A histidine in a loop, with two more on a neighbouring helix, marked the site on endoribonuclease YbeY where this antibody Fv was modelled. Around it lay charged loops and helices with hydrophobic side chains. All structures and outcomes described here were computed, and none was measured in an experiment.

Target: MDLQWQVTSRADCPSDDSIRRWAAAALLTDTADPESEVVTIRIVDEEEMLQANGEFRGKHKATNVLSFPADLPAEIELEYLGDILICAPVVQSELRLQRKSVDAHWSHMVIHGMLHLQGYDHIDEQQAGIMEGLETQILARLGFPDPYCSDLTVSVTAVHTTDEVKQS

Starting design: VH: QVQLQQPGAELVKPGASVKLSCKASGYNFADPDMNWVKQRPGQGLEWIGNIDPFYGETNYNEKFKRKATLTVDTSSSTAYMQLSSLTSDDSAVYYCVREIQWDDIINYWGQGTLVTVSA VL: DIVMTQAAPSVSVTPGESVSISCRSSKSLQNKYGRVFLYWFLQRPGQSPQLLIYRASNRLSGVPDRFSGSGSGTAFTLRISRVEAEDVGVYYCLQDMHEPITFGAGTKLELK

Heavy-chain residues carry the prefix H:, light-chain residues L:, and target residues none. Numbering is sequential along each chain. Each trial was built on the running best and compared with it.

Trial 1 made H:F29Y/H:D103N/H:D104R. H:F29 had no steady target contact, while in CDR-H3, H:D103 lay against I123 near the like-charged D121, and H:D104 paired with R57 and rested on K59. Predicted affinity was far lower, and no reliable pose emerged. An arginine facing R57 and K59 plausibly turned attraction into repulsion, though that edit was not tested alone.

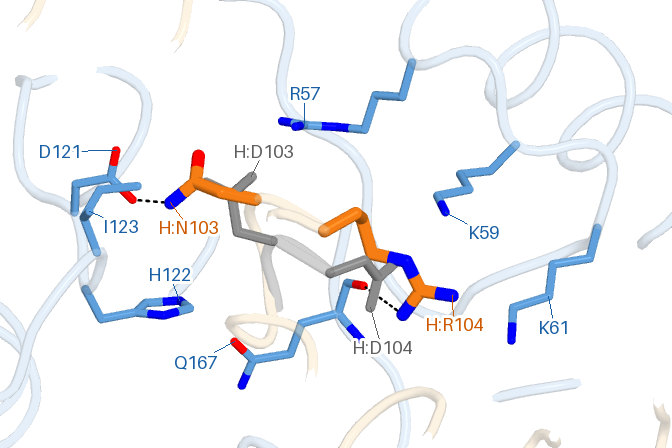
H:D103N and H:D104R near R57, K59, D121 and I123, with old side chains in gray, new ones in orange and target residues in blue. Dashes in these pictures mark polar contacts in a single prediction; the discussion ignores those that don't recur across predictions.

Trial 2 made H:F54L/L:I101Y. H:F54 in CDR-H2 lay against L97, and L:I101 in CDR-L3 had no lasting contact. The variant was predicted to bind more tightly and became the running best. In a shifted pose, H:L54 met both E94 and L97, and L:Y101 hydrogen-bonded to K59. H:D31 also gained a hydrogen bond to Q98, and H:Y55 reached S93. Either the leucine's fit against the helix or the new hydroxyl could have helped.

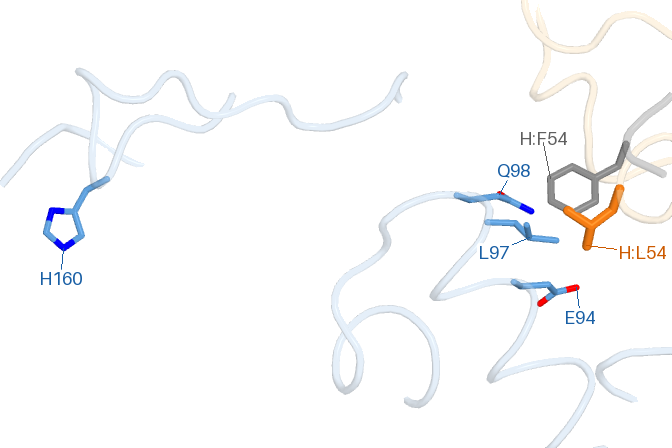
H:F54L beside E94, L97 and Q98.

Trial 3 made L:D96Q, replacing a CDR-L3 aspartate that formed a salt bridge with K59. Predicted affinity was higher, and the edit was kept. L:Q96 only grazed R57, but K59 now paired with H:D33 and H:E99, and K61 with H:D52. Some contacts were lost, including the bridge from H:D104 to R57. Removing an acid from an already acidic surface may have let the lysines settle among better partners.

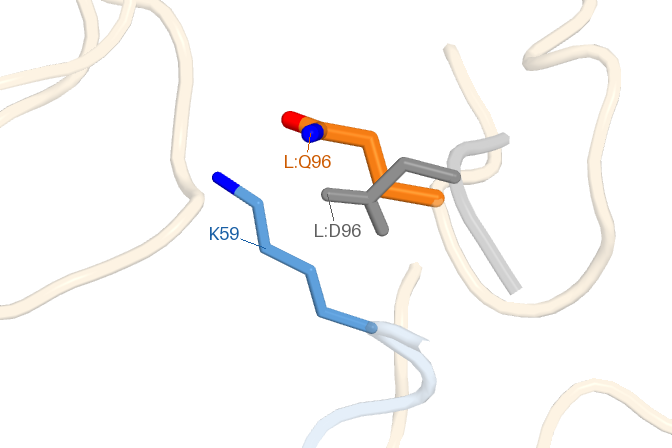
L:D96Q beside K59.

Trial 4 made L:M97R in CDR-L3, where the methionine only brushed G58. Predicted affinity was about the same, and the running best stood. The arginine also just brushed G58, so its charge apparently found no partner in this design, and H:N28 lost a hydrogen bond to Q98.

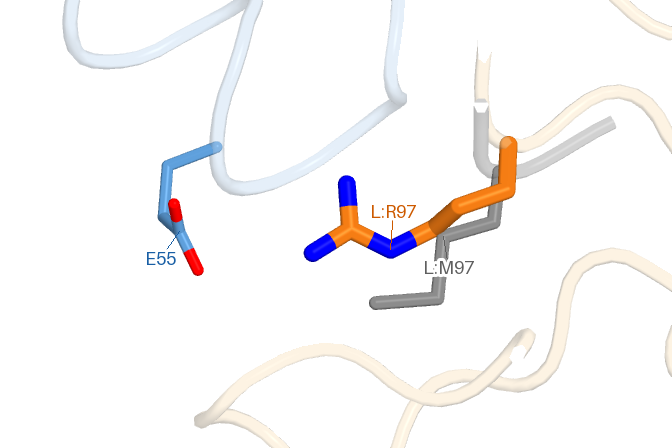
L:M97R shown with E55.

Trial 5 made H:W102T/L:L60K. H:W102 in CDR-H3 nestled among V65, H108, M109, H112 and H122, with a backbone hydrogen bond to R57. L:L60 in CDR-L2 rested on I123 and D124. The result was a large predicted loss, with no dependable pose. Threonine is probably too small to fill the space of an indole ring, although the lysine may have shared the blame.

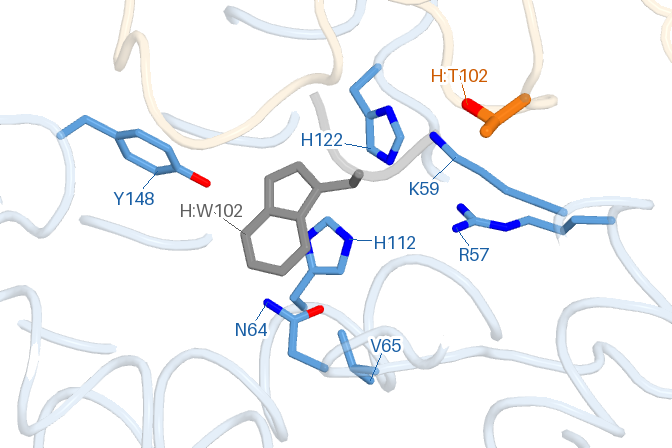
H:W102T laid onto the earlier design's pose, near R57, V65, H112, H122 and Y148.

Trial 6 made H:N107R/L:F37L. H:N107 in CDR-H3 hydrogen-bonded to the backbone of I123, and L:F37 in CDR-L1 leaned on R57. This pair gave a predicted gain and was carried forward. H:R107 formed a salt bridge with E125, its neighbour H:Y108 hydrogen-bonded to the same glutamate, and L:L37 kept the contact with R57. A long cationic side chain reaching this acidic stretch was the likelier cause, but the two edits were not separated.

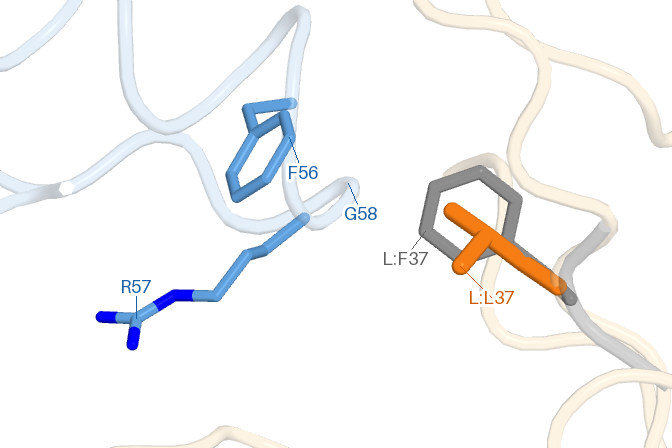
L:F37L beside F56, R57 and G58.

Trial 7 made H:D33W in CDR-H1, where the aspartate formed salt bridges with K59 and K61. The variant was predicted to bind more weakly and was dropped. The tryptophan lay against both lysines, while H:D52 lost its packing on K61. Contact with an aromatic ring seemed a poor substitute for pairing their charges.

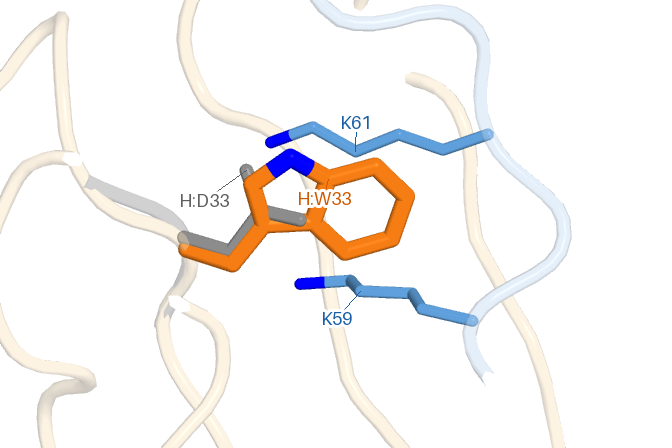
H:D33W beside K59 and K61.

Trial 8 made H:I100A/L:M97L/L:E99K. H:I100 in CDR-H3 sat against I123, L:M97 brushed G58, and L:E99 lightly touched G58, K59 and H60. Predicted affinity was much lower, and the complex had no reliable pose. Alanine could have left I123 uncovered, and the new lysine could have repelled K59, but their effects could not be told apart.

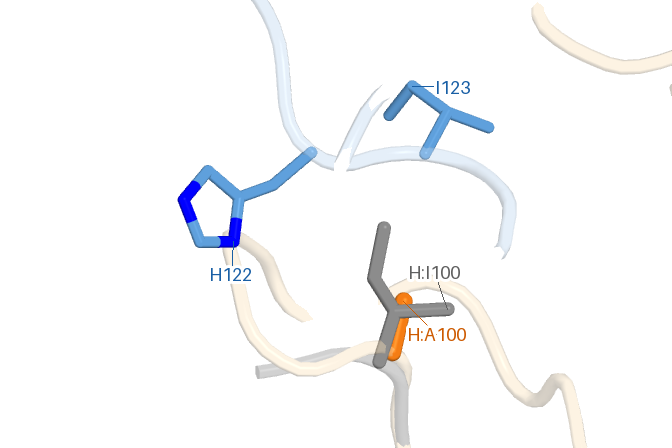
H:I100A laid onto the earlier design's pose, beside H122 and I123.

Trial 9 made H:N28Y/L:L60P/L:E99V. H:N28 in CDR-H1 grazed Q98, L:L60 rested on D124, and L:E99 skimmed G58, K59 and H60. A large predicted loss followed. H:Y28 and L:V99 held no steady contacts, and L:P60 scarcely reached D124. H:F29 moved against H108 and M109, while hydrogen bonds from H:W102 to Y148 and from H:Y108 to E125 disappeared. This suggested a wider rearrangement, perhaps from proline constraining CDR-L2, though no edit was isolated.

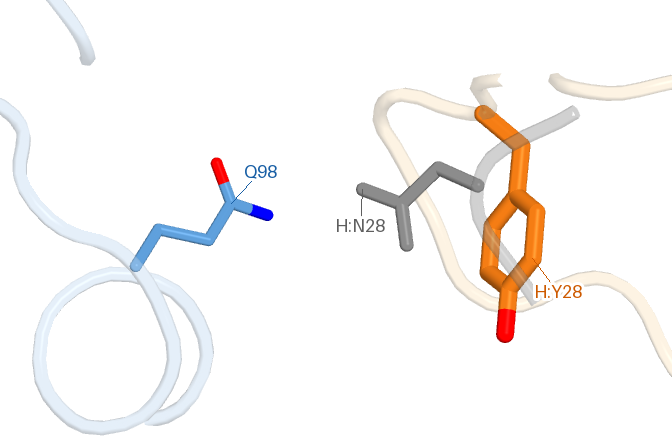
H:N28Y shown with Q98.

Trial 10 made H:E99Q/L:L37I/L:R55T. H:E99 in CDR-H3 paired with K59, L:L37 lay on R57, and L:R55 in CDR-L2 paired with D121. Predicted affinity was lower, so the running best stayed. H:Q99 only grazed K59, the other new side chains lost steady contact, and L:N31 no longer hydrogen-bonded to the E55 backbone. The lost charge pairs probably mattered, as may the earlier branching of isoleucine.

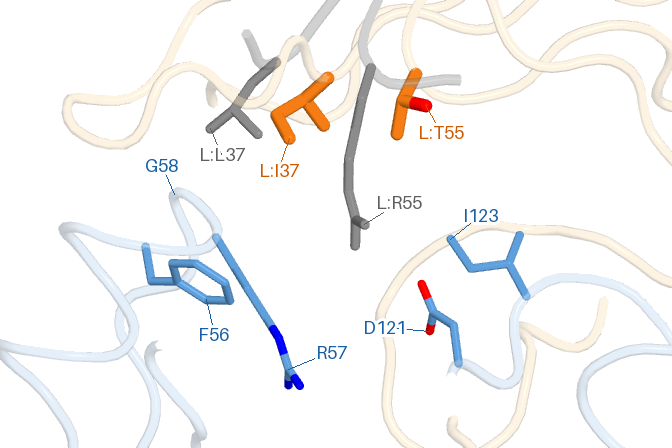
L:L37I and L:R55T near F56, R57, D121 and I123.

Trial 11 made L:R35Q/L:Y54N. L:R35 in CDR-L1 lay along F56, and the framework residue L:Y54 touched I123 and hydrogen-bonded to Q127. Predicted affinity was essentially unchanged, and neither edit was kept. The new residues still met F56 and I123, which may explain the tolerance, although the bond to Q127 and some light-chain contacts with E55 and D124 were lost.

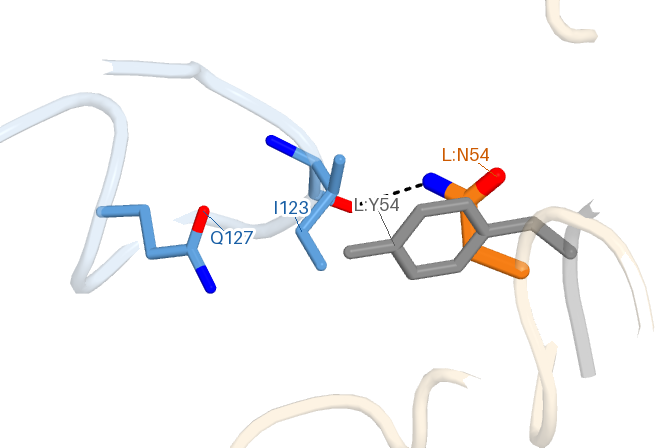
L:Y54N near I123 and Q127.

Trial 12 made H:E99R/H:R107N/L:R35Y. H:E99 and H:R107 formed salt bridges with K59 and E125, respectively, and L:R35 rested on F56. The variant was predicted to bind far more weakly, and no trustworthy pose was found. Asparagine at H:107 had supported a pose before, so suspicion fell more on the positive charge facing K59 or the bulky tyrosine beside F56.

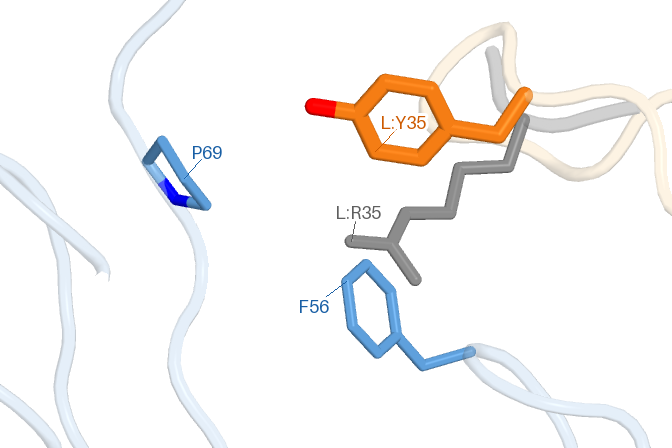
L:R35Y laid onto the earlier design's pose, near F56 and P69.

Trial 13 made H:W102N/H:D103L/L:E99T. H:W102 occupied the histidine-lined pocket and hydrogen-bonded to Y148 and, through its backbone, to R57. H:D103 sat near D121, and L:E99 skimmed G58, K59 and H60. Predicted affinity was far lower, with no reliable pose. As in trial 5, a small polar residue probably could not replace the tryptophan, and any relief of repulsion with D121 did not compensate.

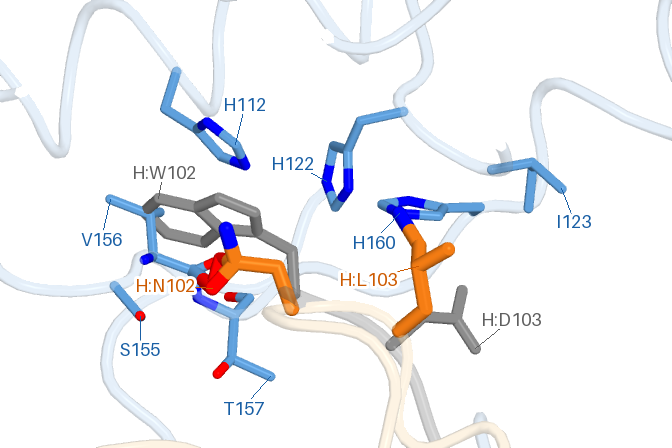
H:W102N and H:D103L near H112, H122 and I123.

Trial 14 made H:A30T/H:Y55L/L:M97R. H:A30 in CDR-H1 grazed Q98, H:Y55 in CDR-H2 lay on S93 and L97, and L:M97 brushed G58. The variant was predicted to bind more tightly and became the running best. H:T30 still grazed Q98, and H:L55 kept only S93. L:R97 now formed a salt bridge with E55, displacing that of L:K32, which kept a backbone hydrogen bond there. L:E99 also hydrogen-bonded to the H60 backbone. Since L:M97R alone had been neutral in trial 4, any benefit from it probably depended on the accompanying edits or those of trial 6.

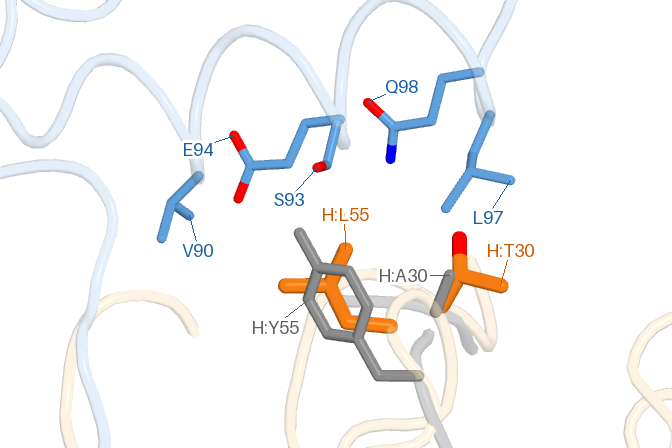
H:Y55L and H:A30T near S93, E94, L97 and Q98.

The design from trial 14 was the best overall, with a confidently modelled interface and a predicted affinity far higher than at the start. It carried H:A30T/H:F54L/H:Y55L/H:N107R and L:F37L/L:D96Q/L:M97R/L:I101Y.

Final design: VH: QVQLQQPGAELVKPGASVKLSCKASGYNFTDPDMNWVKQRPGQGLEWIGNIDPLLGETNYNEKFKRKATLTVDTSSSTAYMQLSSLTSDDSAVYYCVREIQWDDIIRYWGQGTLVTVSA VL: DIVMTQAAPSVSVTPGESVSISCRSSKSLQNKYGRVLLYWFLQRPGQSPQLLIYRASNRLSGVPDRFSGSGSGTAFTLRISRVEAEDVGVYYCLQQRHEPYTFGAGTKLELK

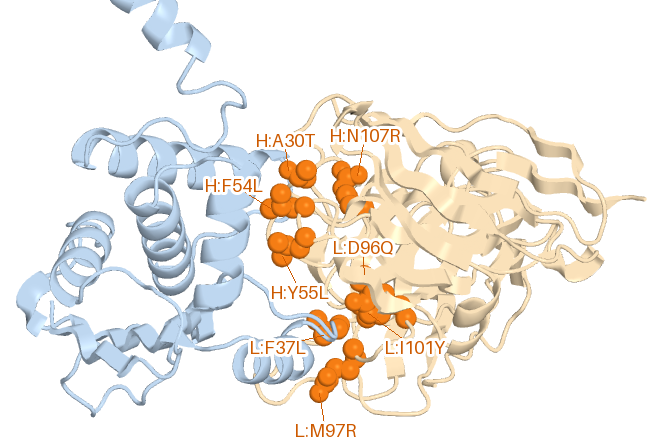
The whole final complex, with the target in pale blue, the binder in pale orange and side chains that differ from the start as orange spheres.

The predictions favored a large aromatic residue at H:102, set among V65, H108, M109, H112 and H122, with hydrophobic H:I100 covering I123. They favored acids facing R57, K59 and K61, at H:33, H:52, H:99 and H:104, but neutral glutamine over aspartate at L:96. The target's acids were matched by arginines: L:55 for D121, H:107 for E125 and, in the final setting, L:97 for E55. Leucines suited the helix from S93 to Q98, at H:54 and H:55, and the flank of R57, at L:37. L:35 and L:54 tolerated smaller amides.

The changes to avoid, by these predictions, were shrinking H:W102 or H:I100, removing acids or adding positive charge opposite the basic residues from R57 to K61, and losing the arginine at L:55 or the leucine at L:60. Only the need for H:D33 was shown by a single edit, so the other warnings rested on edits made in combination.